# Side-chain requirements of a minibinder directed at a TetR-family regulator

The target was a transcriptional regulator of the TetR family from Bacillota. Its binding site was a largely helical surface, interrupted by loops, on which hydrophobic side chains lay beside amides, charged groups and exposed backbone.

Target sequence: MSSKFLSLNPEKQERILNAALKEFALKGYENASTNEIVKTAGISKGLLFHYFNNKKELYQFLYNHFADVMVEEFFNELDLSERDIFERMKTLMILKNKLMARHPEVFDFMVAASMETAEEVKEILNNTNTELIQASYSRLFENIDITRFRDEVDIQRAINIIMWTLQGFSNQELEKAKKLNKAHHDFDEAFKEVEVYIEMMKKAFYKNV

The binder was a helical miniprotein of 73 residues.

Starting sequence: SGLTPQEAIEQIAFAKAFSKQAYKQAKKGGIDDKELKEAYEELQDSLDNGNEDFDDIRRLYQKALDAYKKARQ

The two are predicted to dock like this:
């Protein structure tokens, strides 16, 4: 991580990061232009290259930096004493949506990065993703009470169904937040709807519900 | 197969994390079954050695799940 860049005036940091996030999210790695980034950020090309030698280093910094930010925010707010996998996954969805609604440029960039195929950055993406996903799953399942599941349920497939359902709601609510201006979006109504689906799935997958 | 690289990474991470918790919970609940222990260890050793064959990982996971169901009865 470039500590030289992080010592820069916070307003300039934000302008450079947002301009870069926007360009990479819109164009992908191959087609992204550092000329467009400096134009959008309102800085000189010399200033950008003072901190980042090339497009690959800028992309690598963005991806690793925001992966670290996401992990820190999740760990600060996640309650791992909750042993019900449905409640824990709902909490993670709520935390993810709040983070992404707060930083829509980060969300757009991370979505684009998940679909990125450029060979020059493929190893960076794979290494960081593998570490993040393994740590996240290890944390997600820590102390989960699997005895709540009915004996006949394939727990792996049940958890996949839960994850896909919550991802679907998350995607819908983030798209609404983009269209409606985040300041006015009411996530509480959406999460009431999620509770209906969670209760249906608990009846299907859990004992004595 | 049909899995994206991200989906494959997630399924492997799921199999590793969940099977570890399933075994840990069975052990804390008083189930000390040899077949379950061996199935769990086979799966974990395979994953630690870099197994990326998703059909094989699913087979090992199903074996561990079956051993758990049997041991709980």
């Amino acid at each position: 991580m470039s500590s030289k860049f992080l010592s820069l005036n916070p307003e300039k940091q934000e302008r450079i990061l947002n301009a870069a996030l926007k360009e990479f999210a819109l164009k992908g790695y191959e087609n992204a232009s550092t000329n467009e980034i400096v134009k959008t950020a309102g800085i000189s090309k010399g200033l950008l290259f003072h901190y980042f030698n090339n497009k690959k280093e800028l992309y690598q910094f963005l991806y690793n930096h925001f992966a670290d930010v996401m992990v820190e925010e999740f760990f600060n707010e996640l309650d791992l004493s909750e042993r019900d996998i449905f409640e824990r996954m709902k909490t993670l969805m709520i935390l993810k949506n709040k983070l992404m609604a707060r930083h829509p440029e980060v969300f757009d960039f991370m979505v684009a990065a998940s679909m990125e195929t450029a060979e020059e950055v493929k190893e960076i993406l794979n290494n960081t993703n593998t570490e993040l996903i393994q740590a996240s799953y290890s944390r997600l399942f820590e102390n989960i009470d699997i005895t709540r599941f009915r004996d006949e349920v394939d727990i792996q497939r049940a958890i996949n169904i839960i994850m896909w359902t919550l991802q679907g709601f998350s995607n819908q609510e983030l798209e609404k937040a983009k269209k409606l201006n985040k300041a006015h979006h009411d996530f509480d109504e959406a999460f009431k709807e999620v509770e209906v689906y969670i209760e249906m799935m608990k009846k299907a997958f859990y004992k004595n519900v | 197969s049909g899995l994206t690289p991200q989906e494959a990474i997630e399924q492997i991470a799921f199999a590793k994390a969940f099977s570890k918790q399933a075994y840990k919970q069975a052990k804390k609940g008083g189930i000390d079954d040899k077949e379950l222990k061996e199935a769990y260890e086979e799966l974990q050793d395979s994953l630690d050695n870099g197994n990326e064959d998703f059909d094989d990982i699913r087979r090992l996971y199903q074996k561990a799940l079956d051993a758990y169901k049997k041991a709980r009865q």

Binder helix 1 ran across target Ile133, Tyr137 and Phe141 towards the loop spanning Glu142 to Asp145, while helix 3 approached target Gln156 and Arg157. Each variant was compared with the best design up to that point, termed the parent. All structures and outcomes were computed, with binding judged from the quality of the predicted interface and never tested by experiment.

## 1. Valine in place of Ala22

The predicted effect of valine in place of Ala22 was an improvement in binding over the parent. On binder helix 1, alanine had only grazed target Ile146, whereas the branched valine packed against it, probably filling a small hydrophobic gap. Elsewhere, binder Gln6 gained a hydrogen bond to target Asn129 and binder Arg58 a salt bridge to target Asp154, although binder Glu10 left target Tyr137. The mutation was carried forward.

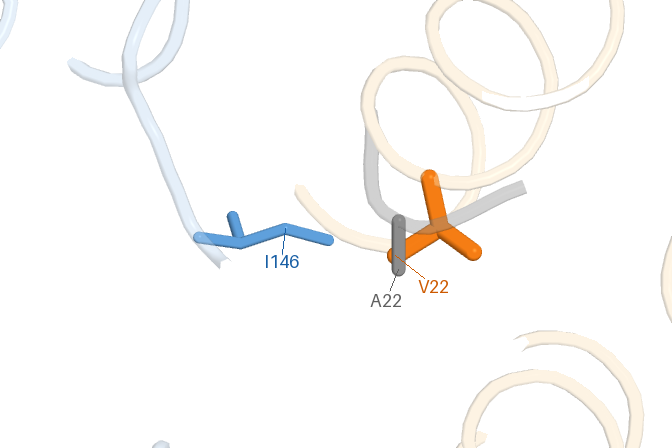
Valine (orange) in place of binder Ala22 (gray), beside target Ile146 (blue). Dashes in these pictures mark polar contacts in a single prediction; the description keeps to bonds found in a majority of the models.

## 2. Leucine in place of Phe14

Leucine in place of Phe14 destabilized the modelled complex. Both side chains reached from helix 1 to target Tyr137, Phe141, Gln156 and Ile159, so the local contacts did not explain the decline. Binder Gln6 lost its bond to target Asn129, while binder Gln11 bonded to target Asn160 and binder Phe18 met target Ile159. The parent was retained.

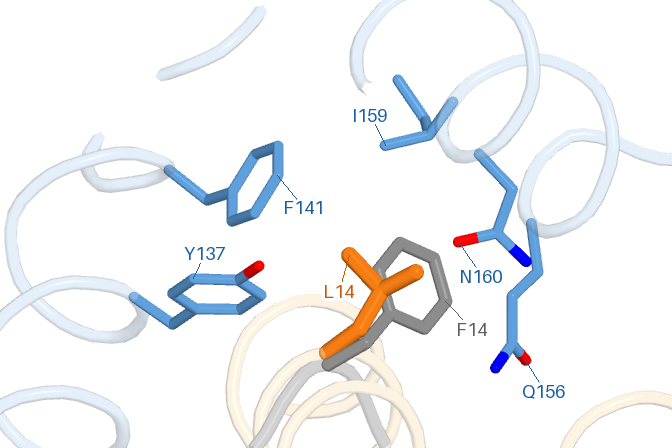
Leucine in place of Phe14, among target Tyr137, Phe141, Gln156 and Ile159.

## 3. Lysine in place of Gln21

With lysine in place of Gln21, predicted affinity sank far below that of the parent. The helix 1 glutamine had rested on target Phe141 and hydrogen-bonded to the backbone of Asn143. The variant could not be placed reliably on the target and was discarded. An amide can both donate and accept hydrogen bonds, and may have suited this loop better than a longer, charged side chain.

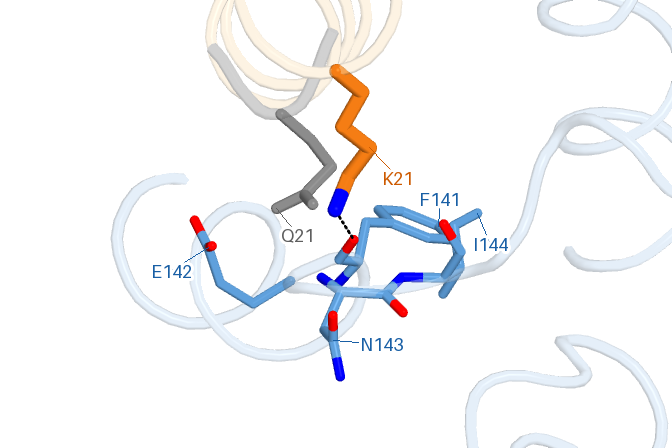
Lysine in place of Gln21, with target Phe141, Glu142, Asn143 and Ile144.

## 4. Lysine in place of Phe14

Judged against the parent, lysine in place of Phe14 reduced predicted binding. Lysine kept contact with target Tyr137, reached Met163 and hydrogen-bonded to Asn160, but gave up Phe141, Gln156 and Ile159. Binder Gln11 also lost a hydrogen bond to target Gln156. New polar contacts from binder Gln21 and Lys24 to target Glu142 apparently could not offset the cost of a charge in a hydrophobic patch, and the mutation was dropped.

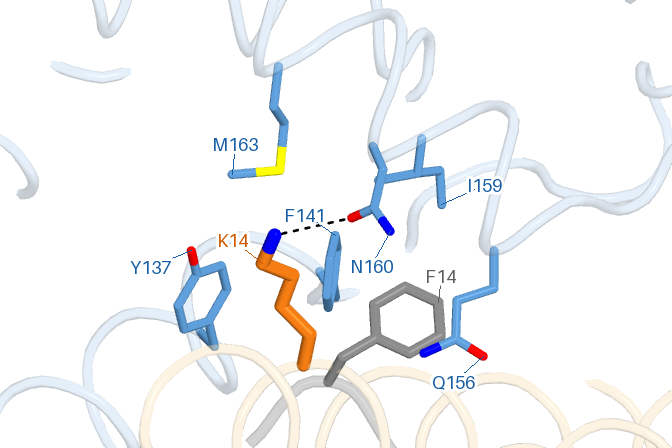
Lysine in place of Phe14, with target Tyr137, Phe141, Asn160 and Met163.

## 5. Leucine in place of Phe14, valine in place of Leu47 and methionine in place of Leu65

Together, leucine in place of Phe14, valine in place of Leu47 and methionine in place of Leu65 greatly stabilized the modelled complex. Leu14 kept the packing partners of phenylalanine. Val47 on helix 2 brushed target Gln134, where leucine had made no lasting contact, and Met65 on helix 3 stayed at the fringe of target Ile155. Binder Gln11 gained a backbone hydrogen bond with target Gln156 and a bond to Asn160, and binder Gln21 bonded to target Glu142.

Because Leu14 alone had been unfavorable, the gain presumably depended on one or both accompanying mutations, perhaps through altered packing of the binder helices. Their contributions could not be separated, and all three mutations were carried forward.

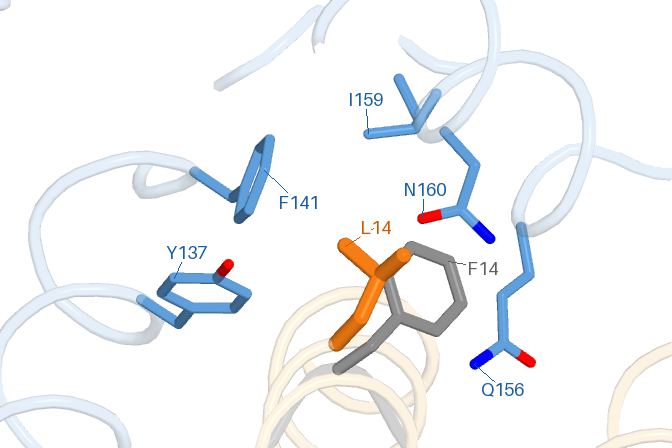
Leucine in place of Phe14, with target Tyr137, Phe141, Gln156, Ile159 and Asn160.

## 6. Tryptophan in place of Gln6, methionine in place of Ile12 and tyrosine in place of Lys28

With tryptophan in place of Gln6, methionine in place of Ile12 and tyrosine in place of Lys28, all on helix 1, expected affinity fell far below the parent's. Trp6 packed against target Asn129, which glutamine had only skimmed, Met12 lost a marginal contact with target Gln134, and position 28 remained out of contact. Binder Glu10 regained target Tyr137, while binder Phe54 left target Gln156. These modest shifts neither explained so large a loss nor singled out one mutation, and the set was rejected.

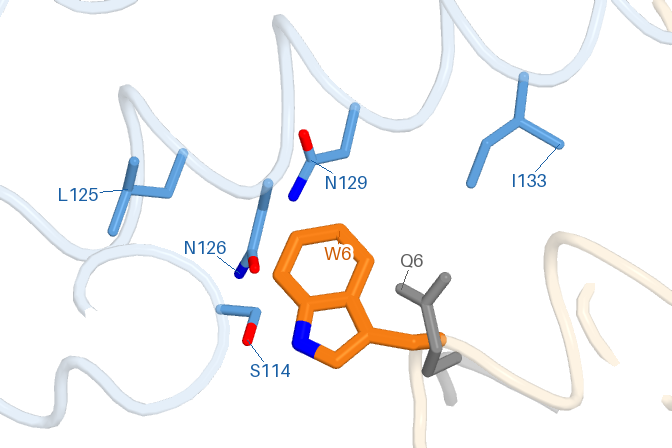
Tryptophan in place of Gln6, near target Asn126, Asn129 and Ile133.

## 7. Tyrosine in place of Leu14

The effect of tyrosine in place of Leu14 was a large reduction in predicted binding. Tyrosine kept the packing partners of leucine and added a hydrogen bond to the backbone of target Gln156. However, binder Gln11 and Gln21 lost the bonds they had gained in variant 5, suggesting that the larger, hydroxyl-bearing ring disturbed the surrounding polar contacts. Leucine was retained.

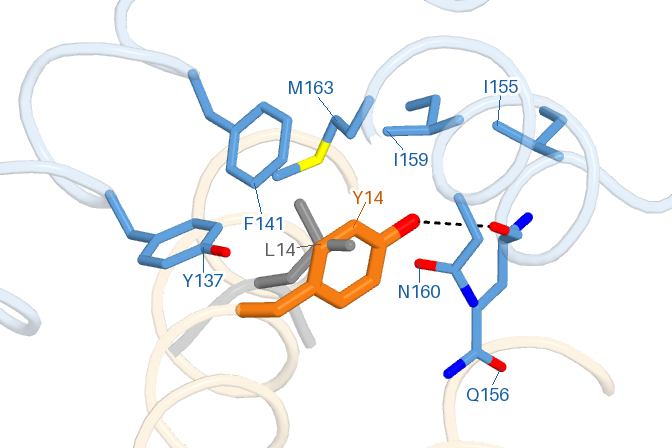
Tyrosine in place of Leu14, among target Tyr137, Phe141, Gln156 and Ile159.

## 8. Lysine in place of Arg58

Lysine in place of Arg58 was predicted to destabilize the complex. From helix 3, arginine had formed a salt bridge with target Asp154 and a hydrogen bond with Gln156, despite lying near the like charge of Arg157. Lysine, which is shorter and lacks the broad guanidinium group, lost both interactions and probably left that repulsion uncompensated. It was not adopted.

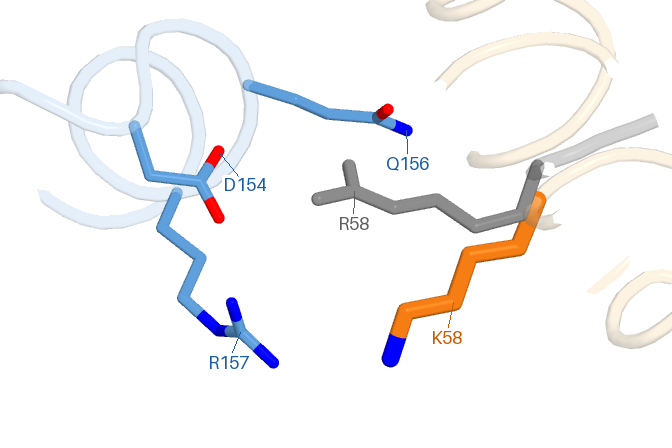
Lysine in place of Arg58, with target Asp154, Gln156 and Arg157.

## 9. Leucine in place of Gln11

With leucine in place of Gln11, computed affinity dropped far below that of the parent. This helix 1 glutamine had hydrogen-bonded to target Gln156 and Asn160, alongside a backbone bond with Gln156. No dependable arrangement of the complex emerged for the variant, plausibly because a hydrocarbon side chain cannot pair with those amides. The parent was kept.

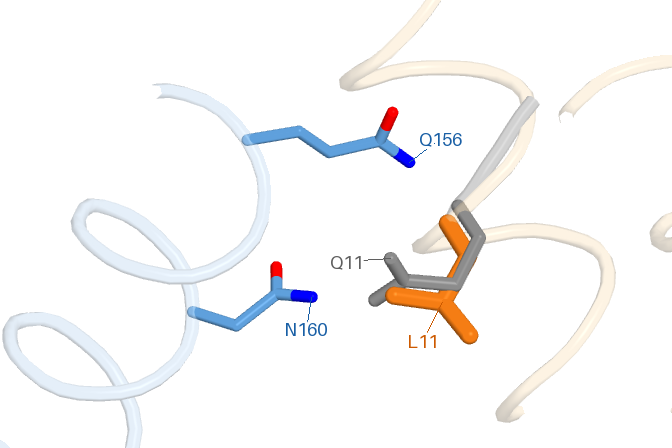
Leucine in place of Gln11, with target Gln156 and Asn160.

## 10. Glycine in place of Tyr61

Glycine in place of Tyr61 reduced predicted binding relative to the parent. The ring on helix 3 had lain against target Gln156, which glycine scarcely reached. Binder Gln11 lost its backbone bond with that residue, Leu14 its packing there, and Gln25 its bond to the backbone of target Ile146. New contacts from binder Phe18 to target Gln156 and binder Arg58 to target Arg157 did not compensate. Tyrosine, which was retained, may have buttressed the interface, and glycine may also have loosened the helix.

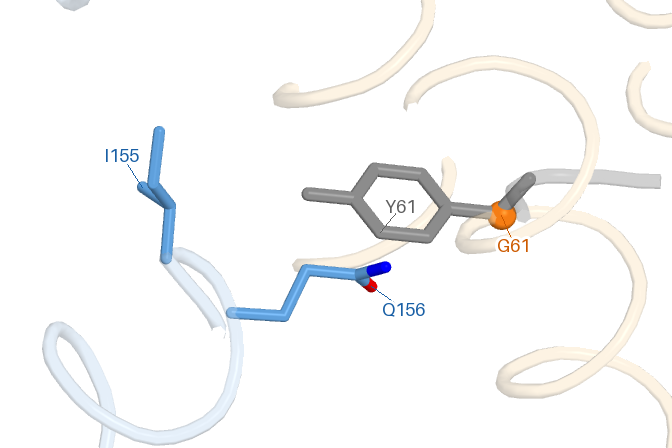
Glycine in place of Tyr61, beside target Ile155 and Gln156.

## 11. Methionine in place of Gln11

Methionine in place of Gln11 strongly destabilized the modelled complex. The backbone bond with target Gln156 survived and methionine lay against Asn160, but the side-chain hydrogen bonds to both disappeared. Similar reach thus seemed no substitute for an amide, and the mutation was discarded.

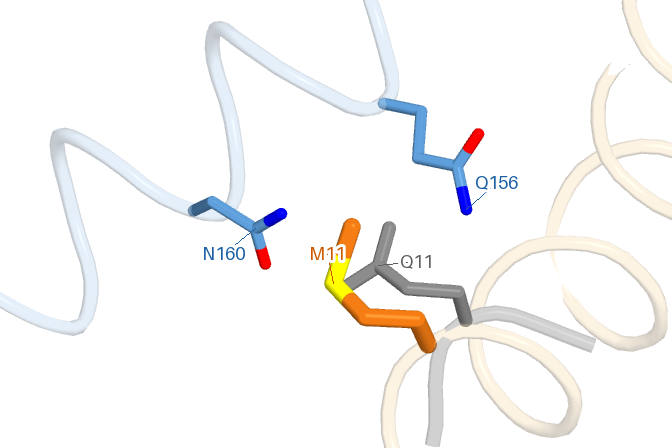
Methionine in place of Gln11, with target Gln156 and Asn160.

## 12. Tryptophan in place of Gln25

With tryptophan in place of Gln25, predicted affinity sank far below the parent's. Late in helix 1, glutamine had hydrogen-bonded to the backbone of target Ile144 and Ile146 and packed against the latter. Tryptophan spread over target Arg83, Ile144, Asp145 and Ile146 but kept only the bond to Ile144. Binder Glu10 and Tyr68 lost their packing on target Ile133 and Ile146, respectively, and binder Gln21 its bond to target Glu142. The bulky indole probably gained local contact at the expense of the wider fit, and it was rejected.

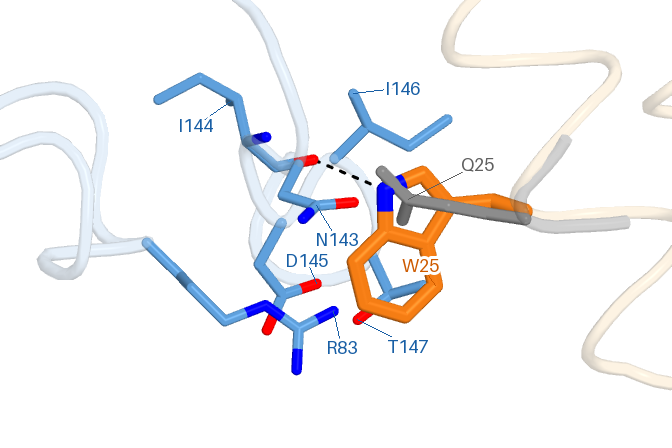
Tryptophan in place of Gln25, with target Arg83, Ile144, Asp145 and Ile146.

## 13. Glutamine in place of Phe54

The effect of glutamine in place of Phe54 on predicted binding was roughly neutral. Phenylalanine on helix 3 had packed against target Gln156, whereas glutamine found no consistent partner. Binder Glu10 gained contact with target Tyr137, and binder Gln25 lost its bond to the backbone of target Ile146. The ring appeared dispensable, but the parent was kept.

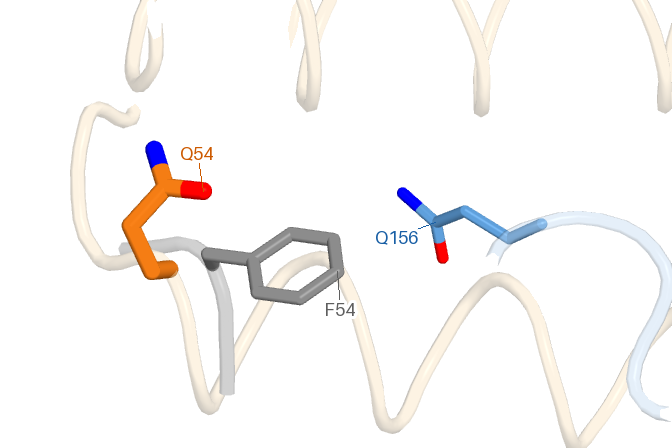
Glutamine in place of Phe54, near target Gln156.

## 14. Leucine in place of Phe18

Leucine in place of Phe18 stabilized the modelled complex. Phenylalanine on helix 1 had contacted target Phe141, Ile146, Ile155 and Ile159. Leucine relinquished the first two, kept Ile155 and Ile159, and added Gln156. The smaller aliphatic side chain may have fitted more comfortably against this target helix, and the variant became the parent.

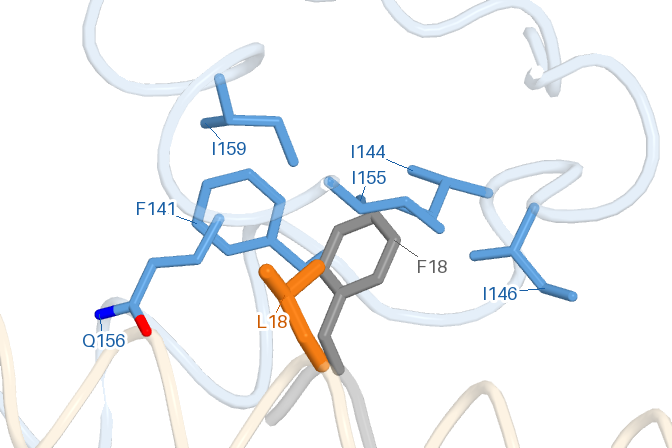
Leucine in place of Phe18, among target Phe141, Ile146, Ile155, Gln156 and Ile159.

## 15. Leucine in place of Gln11 in the Leu18 parent

With leucine in place of Gln11, expected affinity fell below that of the new parent. Only the backbone bond with target Gln156 remained at this position, and binder Gln6 and Gln21 lost their bonds to target Asn129 and Glu142, respectively. The penalty was milder than in variant 9 but again pointed to the value of the amide, so glutamine was retained.

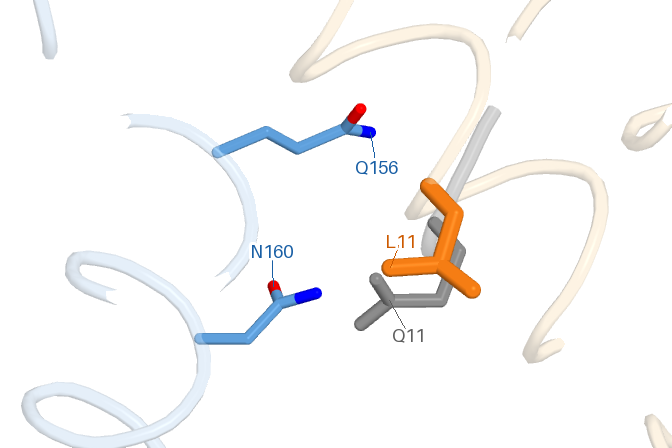
Leucine in place of Gln11, beside target Gln156 and Asn160.

## 16. Asparagine in place of Gln11 and Ala15, and tyrosine in place of Leu18

The combined effect of asparagine in place of both Gln11 and Ala15 and tyrosine in place of Leu18 was a large reduction in predicted binding. All three helix 1 positions had faced target Gln156, with Gln11 bonding to it, Ala15 grazing it and Leu18 packing against it. The variant yielded no trustworthy bound structure and was discarded. A shortened amide or crowding could have contributed, but no single mutation could be blamed.

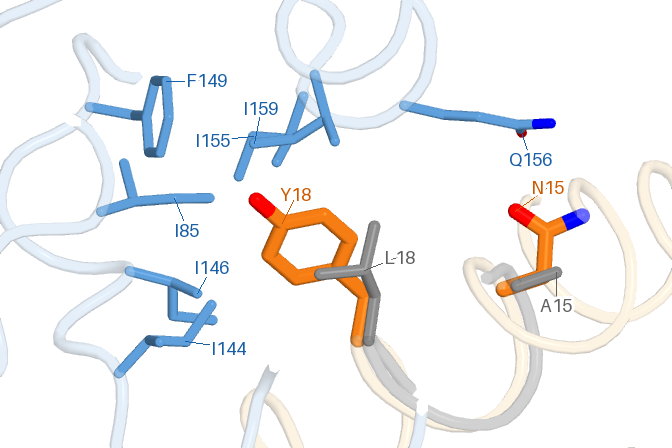
Tyrosine in place of Leu18 and asparagine in place of Ala15, with target Ile146, Ile155, Gln156 and Ile159.

## 17. Asparagine in place of Lys69

Asparagine in place of Lys69 left the predicted stability of the complex essentially unchanged. Both residues made only glancing contact from helix 3 with target Asp151, suggesting that the positive charge contributed little. The parent was retained.

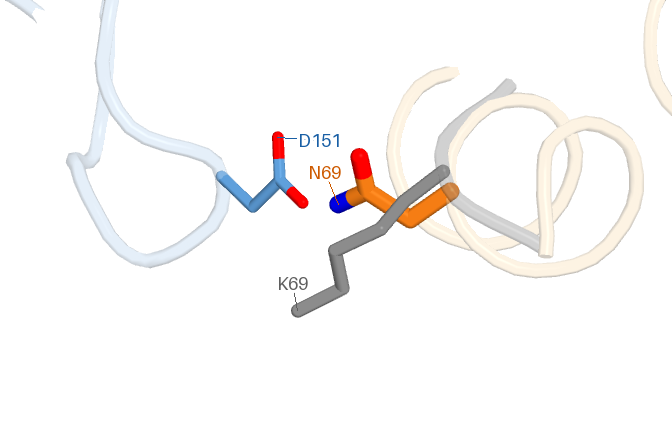
Asparagine in place of Lys69, near target Asp151.

## 18. Aspartate in place of Arg58

With aspartate in place of Arg58, predicted affinity stayed about level with the parent's. The bonds from arginine to target Asp154 and Gln156 were lost, but aspartate formed a salt bridge with target Arg157, formerly a like charge, and binder Gln62 hydrogen-bonded to target Asp154. One favorable pairing apparently replaced another, which lysine had not achieved. The mutation was not carried forward.

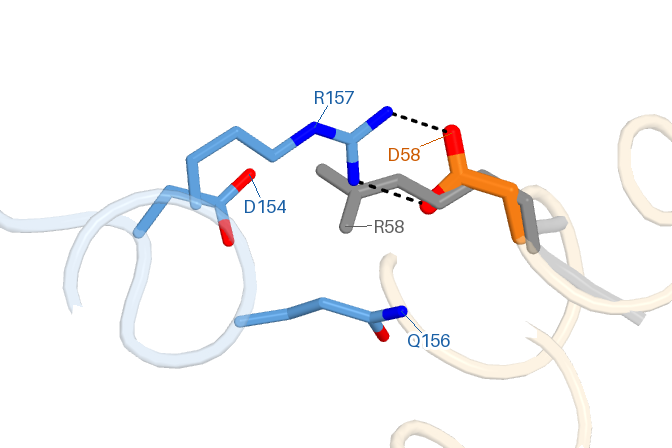
Aspartate in place of Arg58, with target Asp154, Gln156 and Arg157.

## The best design and the preferences of the target

Variant 14 was the best design overall, carrying Leu14, Leu18, Val22, Val47 and Met65. Its interface was modelled with confidence, and its predicted binding was far better than that of the starting design.

Final sequence: SGLTPQEAIEQIALAKALSKQVYKQAKKGGIDDKELKEAYEELQDSVDNGNEDFDDIRRLYQKAMDAYKKARQ

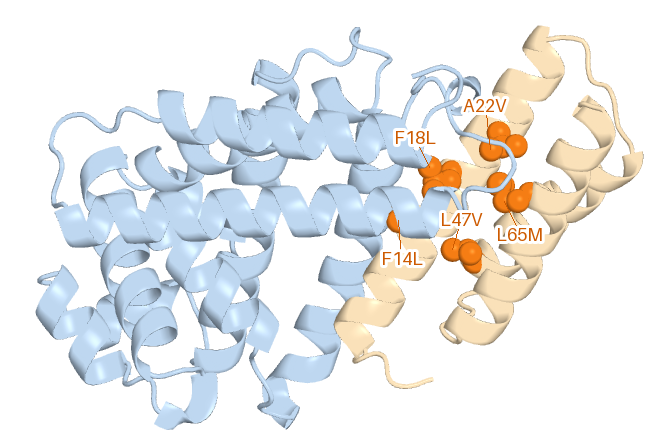
The final complex, with the target in pale blue, the binder in pale orange and the side chains that differ from the start as orange spheres.

The predictions favored an interface carried by binder helix 1, with moderately sized aliphatic residues on the hydrophobic surface of the target. Binder Leu18 suited target Ile155 and Ile159, and binder Val22 suited target Ile146. Binder Leu14, against target Tyr137 and Phe141, was favored only in the company of Val47 and Met65. Around this core the models preferred glutamine at binder position 11, facing target Gln156 and Asn160, and at positions 21 and 25, facing the target backbone from Asn143 to Ile146. On helix 3 they favored keeping Tyr61 and a residue at position 58 that formed a salt bridge, either arginine or aspartate, whereas positions 54 and 69 tolerated the polar replacements tried.

The predictions disfavored lysine or tyrosine at binder position 14, hydrophobic residues at 11, lysine at 21 or 58, tryptophan at 25 and glycine at 61. Overall, they rewarded compact packing that left the surrounding hydrogen bonds intact over larger side chains that added contacts at their expense.